# Substitutions in a nanobody designed against a PadR family regulator

The target is a PadR family transcriptional regulator from *Actinoplanes rishiriensis*.

Target sequence: MQRVDTTQLLKGVLDLAVLAVLRDEDGYGYDILRRLRAAGLDDVGDASVYGTLRRLFNAGFLNTYVVPSDEGPHRKYYALNAAGRAELQRSGKIWQGFASIMEDLLRDRGAA

Starting nanobody, numbered sequentially along the chain: EVQLVESGGGLVQAGGSLRLSCVASGIIISDDDFAWYRQPPGNERDWVATILSGSTTYADSVKGRFTVSRDNAKNTLYLQMNSLEPEDTATYYCWDLQVEIWGQGTLVTVSS

The two are predicted to dock like this:
């Protein structure tokens, strides 16, 4: 039972969340999904993560490489490049400012 | 929805040839990297070949006999298998490295 407005917010949050996860460590799609869920984004689906990775890669924020595996299929790993690190910093600052504004607005209304 | 559907498997005598197809839907095949794997009866999946943008690599056991190609107009990946041997008997799968999905598989049986 999800609302349409929540879907739009998740879109913007998901891009930033994926960049943040990749700043800590390179990862492949399912690995990144697991890390997002462990951080509390339980409702994120695999299709959303794969779409986000494709979007961020096409925007020039990610490098990729293939890692052979003895225990499963070869995996495509994603890594932030310099542009991706800059985008994470830029988008992170915008989010922090937005979150601060929303906290102030909600506190003032709830205190009344 | 992303789907990969393999076909073209069947029974063939040693020394024969088969061409397997992997038809993609929900993605554009020219945008992604792919691999072929095979699973012999009672065994784990083995890597057969990988097709990346601009390059193709093969397992030593199939070099010179197998060729991977794409038909972008049909959104289809092919595995051409020549000089088939009984040890090539397996279920063959295609794997999309970007969206991390397997096809259903197609069974190839090579009789002596």
């Amino acid at each position: 039972m999800q609302r349409v407005d929540t879907t739009q917010l998740l879109k913007g949050v998901l891009d930033l969340a994926v960049l943040a996860v990749l700043r800590d460590e390179d990862g492949y799609g399912y690995d990144i999904l697991r890390r997002l869920r462990a951080a509390g984004l339980d409702d994120v689906g695999d299709a959303s993560v794969y779409g986000t990775l494709r979007r961020l890669f096409n925007a020039g924020f990610l490098n990729t490489y293939v890692v052979p595996s003895d225990e499963g299929p070869h995996r495509k790993y994603y890594a932030l490049n310099a542009a991706g690190r800059a985008e994470l910093q830029r988008s992170g600052k915008i989010w922090q400012g937005f979150a601060s504004i929303m906290e102030d607005l909600l506190r003032d209304r709830g205190a009344a | 929805e992303v789907q990969l559907v393999e076909s073209g498997g069947g029974l063939v005598q040693a020394g024969g040839s088969l061409r397997l197809s992997c038809v993609a839907s929900g993605i554009i095949i020219s945008d992604d990297d792919f691999a072929w794997y095979r699973q012999p009866p009672g065994n784990e999946r083995d890597w057969v070949a990988t097709i990346l943008s601009g390059s193709t690599t093969y397992a030593d056991s199939v070099k010179g006999r197998f060729t991977v190609s794409r038909d972008n107009a049909k959104n289809t990946l092919y595995l051409q298998m020549n000089s088939l041997e009984p040890e090539d008997t397996a279920t063959y799968y295609c794997w999309d490295l970007q969206v991390e999905i397997w096809g259903q598989g197609t069974l190839v049986t090579v009789s002596s």

All structures and binding effects described here are computed, not measured.

## Ile27Arg

The first design replaces the nanobody's Ile27, a CDR1 residue that grazes target Arg54, with arginine. Predicted affinity is lower, so the starting sequence remains the working design. The new side chain sits near Arg54, and repulsion between the two positive charges probably outweighs the hydrogen bonds that binder Gln98 gains with target Lys76 and Tyr78.

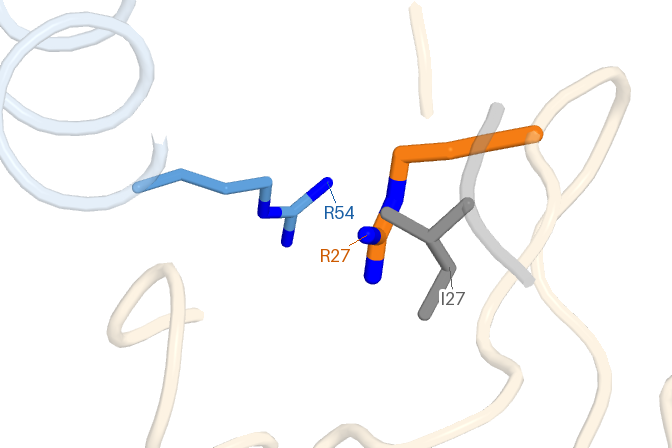
Ile27Arg is shown beside target Arg54, with the old side chain gray, the new one orange and the target blue. Dashes in these pictures mark polar contacts in a single prediction; the text counts only contacts that most of the models share.

## Leu97Val

Leu97 in the binder's CDR3 rests against target Val66 and is here shortened to valine. The substitution is predicted to diminish binding greatly, and no reliable complex emerges. Valine may lack the reach to maintain this hydrophobic contact.

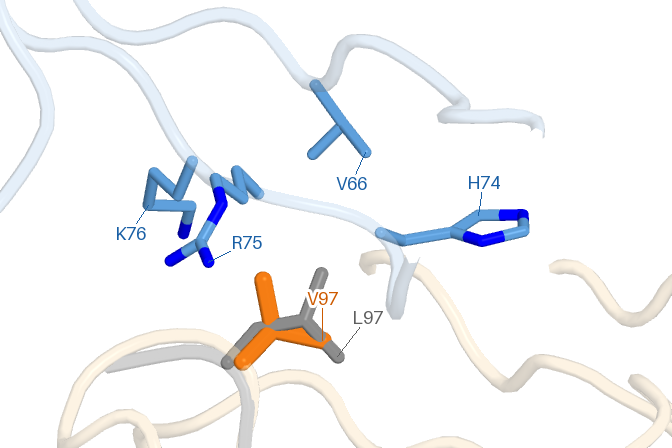
Leu97Val is shown with target Val66, His74, Arg75 and Lys76.

## Trp95Phe

Phenylalanine replaces CDR3 Trp95, which lies against target Pro73 and Arg75 and hydrogen-bonds to the backbone of His74. This design is far inferior by the score, and its placement on the target is uncertain. Phenylalanine remains aromatic, but the site probably needs the larger indole ring, its NH donor, or both.

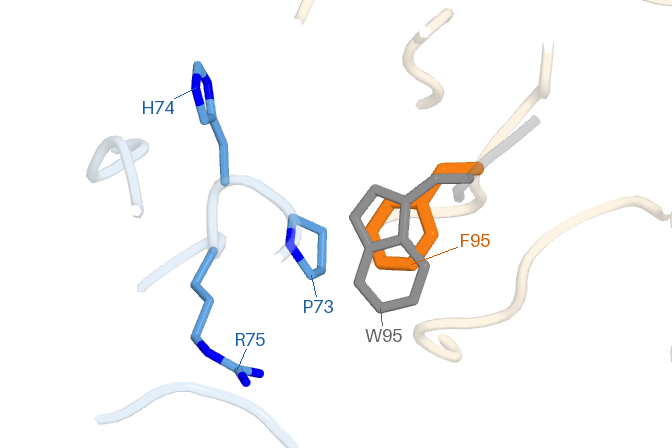
Trp95Phe appears beside target Pro73, His74 and Arg75.

## Val99Ala

Val99, a CDR3 residue in contact with target Tyr50, is trimmed to alanine. Predicted affinity is higher, and Ala99 enters the working design.

Alanine still touches the tyrosine, while CDR1 gains contacts: binder Ile27 meets target Tyr50, binder Asp32 hydrogen-bonds to it, and binder Asp31 forms a salt bridge with target Arg54. Binder Glu100 loses its own contacts with the tyrosine. The smaller side chain may therefore help indirectly, by letting CDR1 settle against the target.

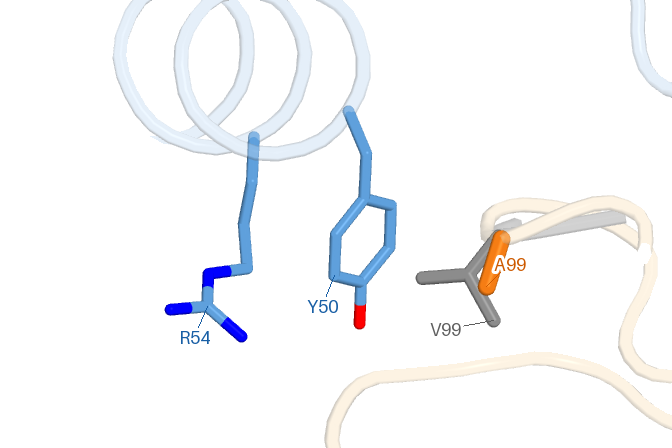
Val99Ala is drawn with target Tyr50 and Arg54.

## Trp95Thr

Binder Trp95, now touching target Pro73 and still bonded to the His74 backbone, becomes threonine. Predicted affinity is much lower, with no dependable binding mode. Threonine can donate a hydrogen bond but is presumably too short to reach the backbone or cover the proline.

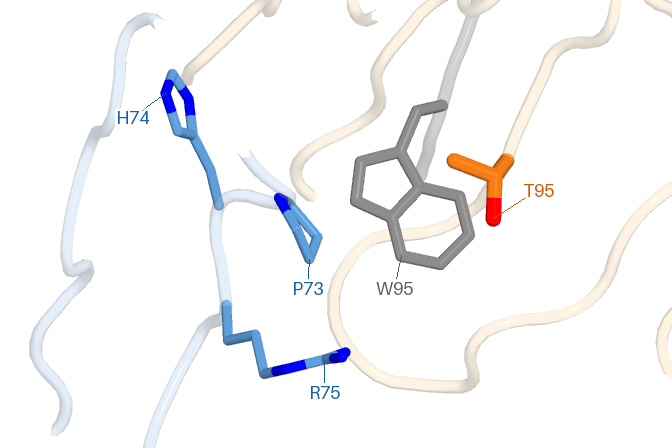
Target Pro73, His74 and Arg75 are shown around Trp95Thr.

## Asp31Tyr and Glu100Gln

Tyrosine replaces binder Asp31, the partner of target Arg54, and glutamine replaces CDR3 Glu100. That glutamate forms a salt bridge with target Arg75 and hydrogen bonds with the backbone of Gly29 and Tyr30. Together the substitutions are predicted to diminish binding sharply, leaving the complex poorly defined. Losing two salt bridges is a plausible cause, although the share of each substitution is unknown.

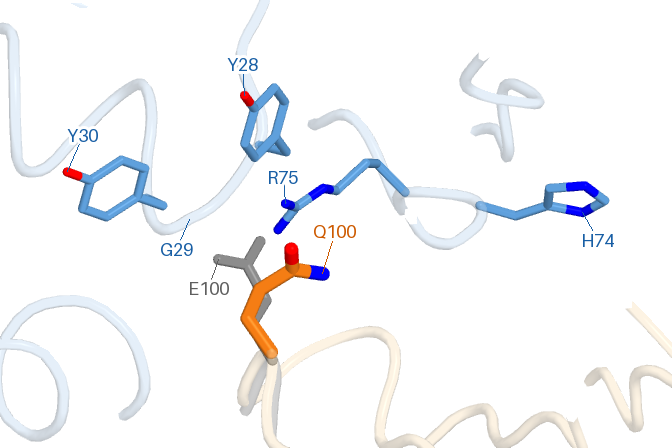
Glu100Gln is overlaid on the earlier design's pose, near target Gly29, Tyr30 and Arg75.

## Thr50Lys

The binder's Thr50, in CDR2, only brushes target His74 and is changed to lysine. By the score the design is far inferior, and the nanobody cannot be placed reliably. The slight original contact does little to explain this, though a long, charged side chain may not fit here.

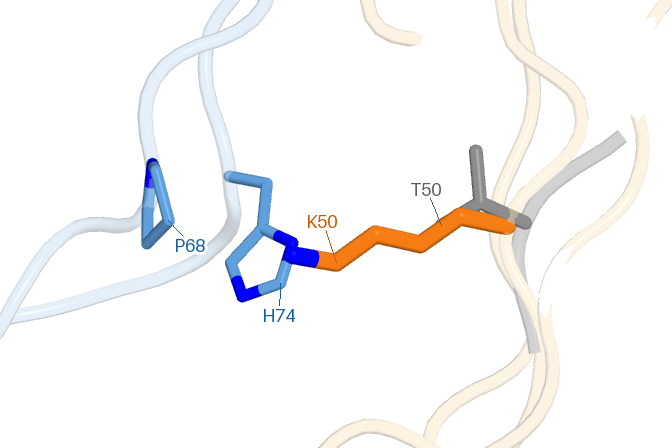
Thr50Lys is superimposed on the earlier design's pose, beside target Pro68 and His74.

## Leu97Arg

Arginine takes the place of binder Leu97, which now contacts target Val66 and Lys76. Predicted affinity is far lower, and the bound arrangement is uncertain. A positive side chain probably suits neither the nonpolar valine nor the similarly charged lysine.

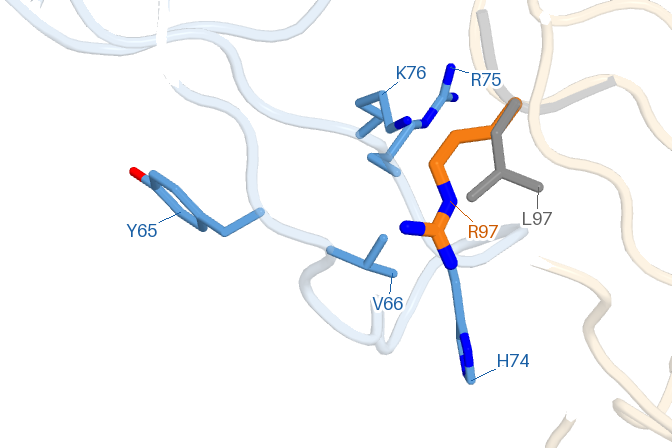
Leu97Arg is laid onto the earlier design's pose, with target Val66, Arg75 and Lys76.

## Glu100Trp

Binder Glu100, which engages target Arg75 and the Gly29–Tyr30 backbone, is exchanged for tryptophan. This is predicted to diminish binding severely and yields no trustworthy complex. A bulky, neutral ring is unlikely to stand in for a carboxylate that both accepts hydrogen bonds and pairs with arginine.

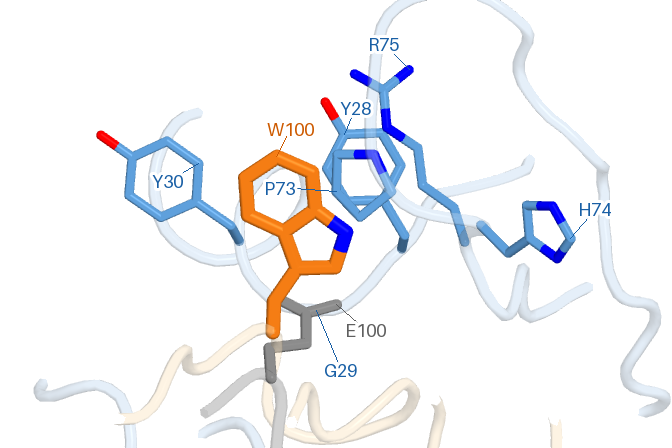
Glu100Trp is shown among target Tyr28, Gly29, Tyr30 and Arg75.

## Asp32Phe

In CDR1, Asp32 touches and hydrogen-bonds to target Tyr50; this design makes it phenylalanine. Predicted affinity is much lower, with no well-defined interface. The lost hydrogen bond and added bulk may outweigh any benefit from bringing two aromatic rings together.

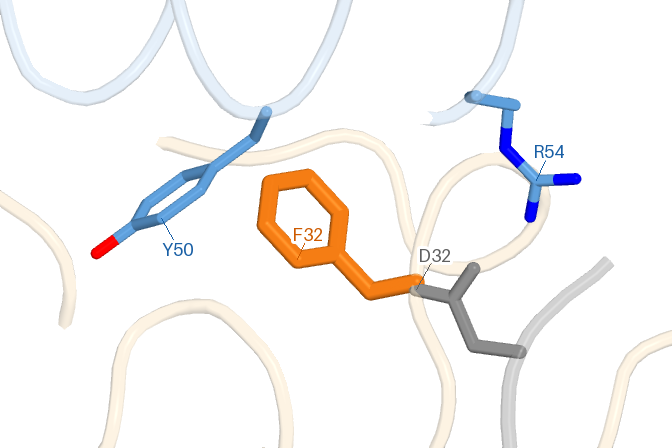
Asp32Phe appears with target Tyr50 and Arg54.

## Ala99Phe and Glu100Leu

Binder Ala99, next to target Tyr50, becomes phenylalanine, while binder Glu100, held by target Gly29, Tyr30 and Arg75, becomes leucine. The pair is far inferior by the score and gives no reliable placement. Leucine cannot reproduce the polar contacts and phenylalanine may crowd the tyrosine, so either could be responsible.

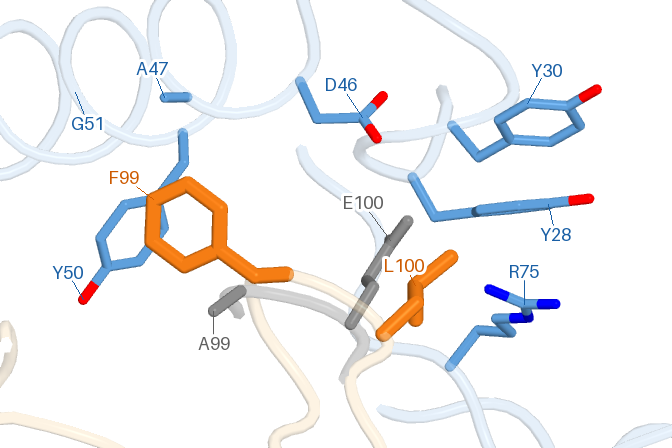
Ala99Phe and Glu100Leu are overlaid on the earlier design's pose, near target Tyr30, Tyr50 and Arg75.

## Gln98Asp

Aspartate replaces CDR3 Gln98, which lies against target Tyr50 and Lys76. The substitution is predicted to boost binding and joins Ala99 in the working design. Asp98 retains both contacts and adds a salt bridge to the lysine. The gain probably comes from placing a negative charge beside a positive one without sacrificing the existing fit.

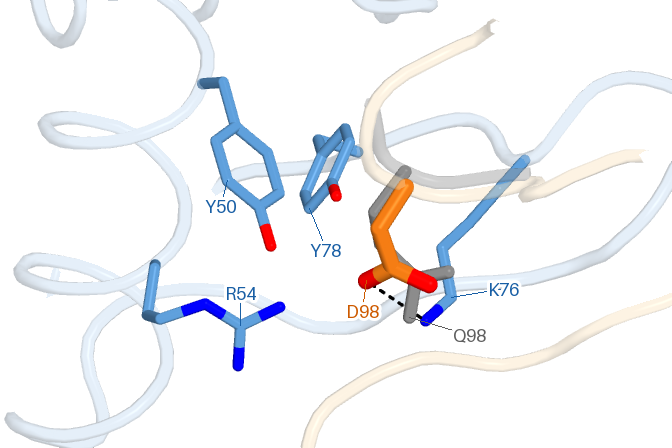
Gln98Asp is drawn with target Tyr50, Arg54, Lys76 and Tyr78.

## Glu100Asp

Shortening binder Glu100 to aspartate preserves the charge facing target Arg75 and the Gly29–Tyr30 backbone. Predicted affinity is far lower. The salt bridge and the bond to target Tyr30 survive, but the bond to Gly29 disappears, as does that between binder Trp95 and the target's His74 backbone. Charge alone thus seems insufficient: glutamate's extra methylene may let these bonds form together.

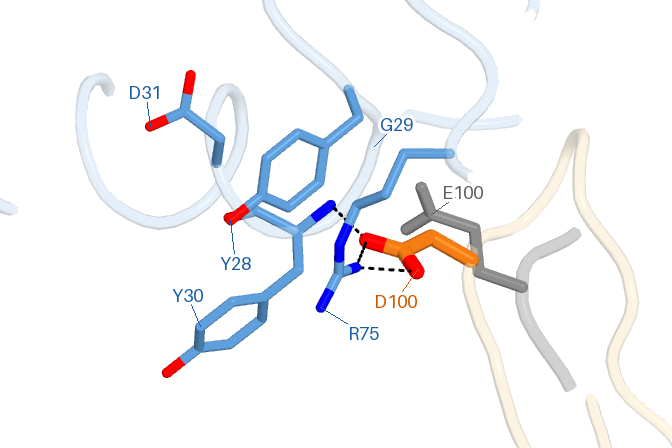
Glu100Asp is shown beside target Gly29, Tyr30 and Arg75.

## Leu97Glu

Binder Leu97, in contact with target Val66 and Lys76, is changed to glutamate. The design is greatly inferior by the score. Glu97 loses the valine and only skims the lysine, while binder Trp95 loses its contact with target Arg75 and its backbone bond to His74. Despite the nearby positive charge, this position appears to need a nonpolar side chain.

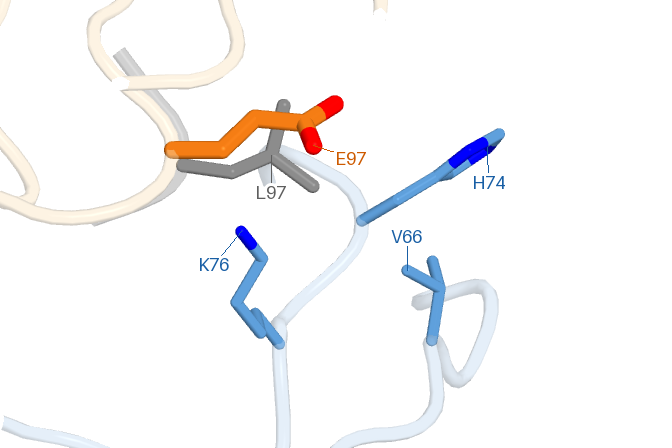
Leu97Glu appears with target Val66, His74 and Lys76.

## Leu97Glu and Asp98Met

Glutamate again replaces binder Leu97 beside target Val66 and Lys76, and methionine replaces binder Asp98, which touches target Tyr50 and pairs with Lys76. The combination is predicted to diminish binding greatly, and no dependable complex results. Moving the negative charge back one position probably forfeits both the hydrophobic contact and the salt bridge.

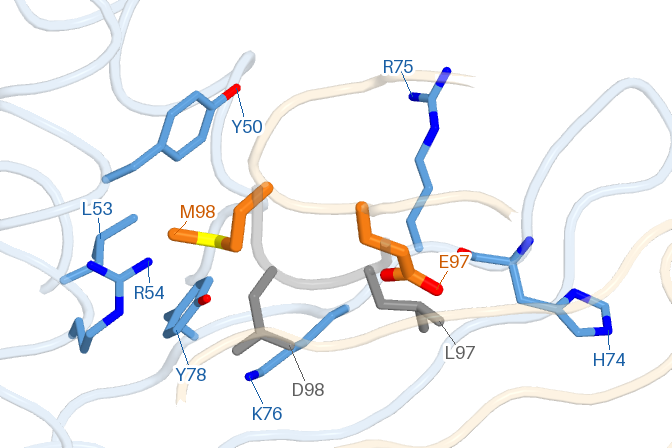
Leu97Glu and Asp98Met are shown with target Tyr50, His74, Lys76 and Tyr78.

## Asp98Trp

Tryptophan is introduced at binder Asp98, the neighbor of target Tyr50 and charge partner of Lys76. Predicted affinity is much lower. The ring spreads across target Arg54, Phe57, Lys76 and Tyr78, but the salt bridge is gone, and binder Ile27 and Asp32 lose hold of target Tyr50, which binder Glu100 now engages. Broader contact apparently does not compensate for these losses.

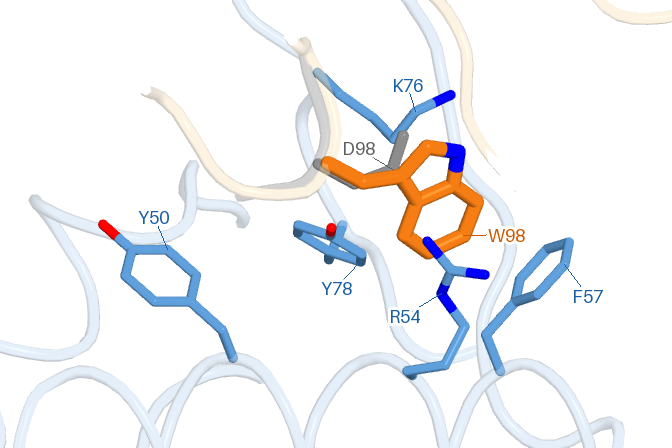
Asp98Trp is drawn among target Tyr50, Arg54, Phe57, Lys76 and Tyr78.

## Leu97Met and Glu100Asp

Binder Leu97, against target Val66 and Lys76, becomes methionine, and binder Glu100, bonded to target Gly29, Tyr30 and Arg75, becomes aspartate. The result is far inferior by the score, with an uncertain binding mode. Because Glu100Asp is already very costly alone, this design says little about methionine.

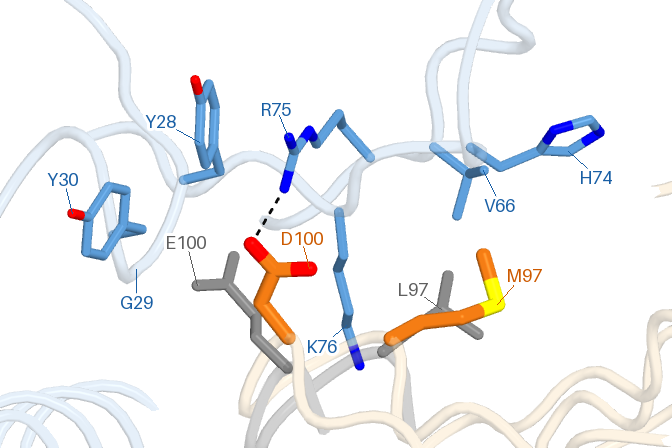
Leu97Met and Glu100Asp appear with target Gly29, Tyr30, Val66, Arg75 and Lys76.

## Asp31Val and Asp33Met

In CDR1, valine replaces Asp31, now touching target Arg54, and methionine replaces Asp33, which forms a salt bridge with target Lys76. Predicted affinity is far lower, and the nanobody has no reliable position. Removing two acids probably weakens the match to this basic surface, though their effects cannot be separated.

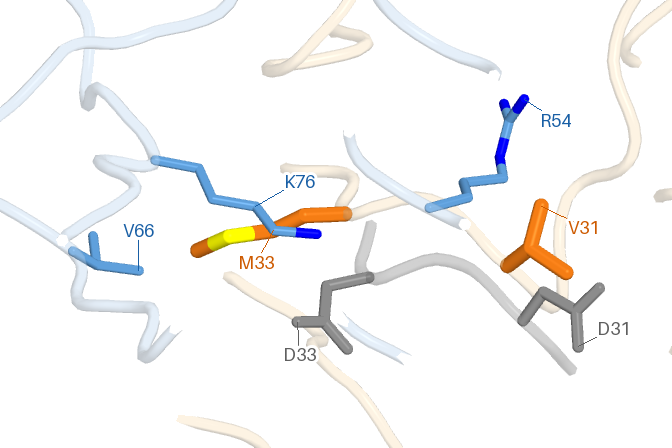
Asp31Val and Asp33Met are shown near target Arg54, Val66 and Lys76.

## Thr57Asp and Ala99Val

CDR2 Thr57, which has no consistent target contact, becomes aspartate, while binder Ala99, against target Tyr50, returns to valine. The pair is predicted to boost binding, and both substitutions enter the working design.

Asp57 likewise makes no lasting contact, and Val99 still meets the tyrosine. Target His74 gains a hydrogen bond with binder Tyr37 and a contact with binder Leu97. Target Tyr50 regains its hydrogen bond with binder Glu100 but loses binder Ile27 and Asp32. The added negative charge might favor the basic site from a distance, but neither substitution can be credited alone.

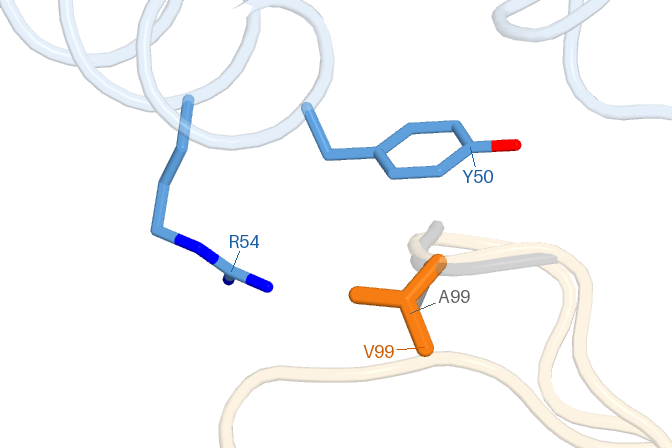
Ala99Val is drawn beside target Tyr50 and Arg54.

## The resulting nanobody and the target's preferences

This last design is the best overall. It differs from the start only by Thr57Asp and Gln98Asp, its predicted affinity is far higher, and its interface is modelled with confidence.

Final sequence: EVQLVESGGGLVQAGGSLRLSCVASGIIISDDDFAWYRQPPGNERDWVATILSGSTDYADSVKGRFTVSRDNAKNTLYLQMNSLEPEDTATYYCWDLDVEIWGQGTLVTVSS

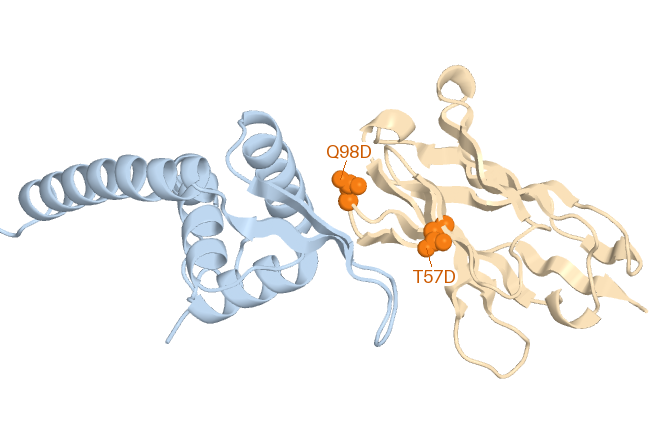
The final complex shows the target in pale blue and the binder in pale orange, with the Thr57Asp and Gln98Asp side chains as orange spheres.

The predictions favor an interface centered on CDR3, with Trp95 covering target Pro73 and Arg75 and bonding to the His74 backbone. Binder Leu97 supplies nonpolar contact with target Val66, aided by binder Leu52. The framework aromatics Tyr37, Trp47 and Trp102, whose replacement is untested, surround the target's Pro73–His74 loop.

Around this core, the predictions favor well-placed acids: binder Asp32 facing target Arg54, binder Asp33 and Asp98 facing target Lys76, and a full-length glutamate at binder position 100 reaching both target Arg75 and the Tyr30 backbone. Binder position 99 suits a small nonpolar residue against target Tyr50, either alanine or valine.

On the binder, the predictions disfavor smaller residues at position 95, shorter or charged ones at 97, aromatic bulk in place of the acids at 32, 98 and 100, and positive charge at 27 or 50. Even conservative substitutions at 95, 97 and 100 carry large predicted costs, suggesting that length and shape matter there alongside chemical class.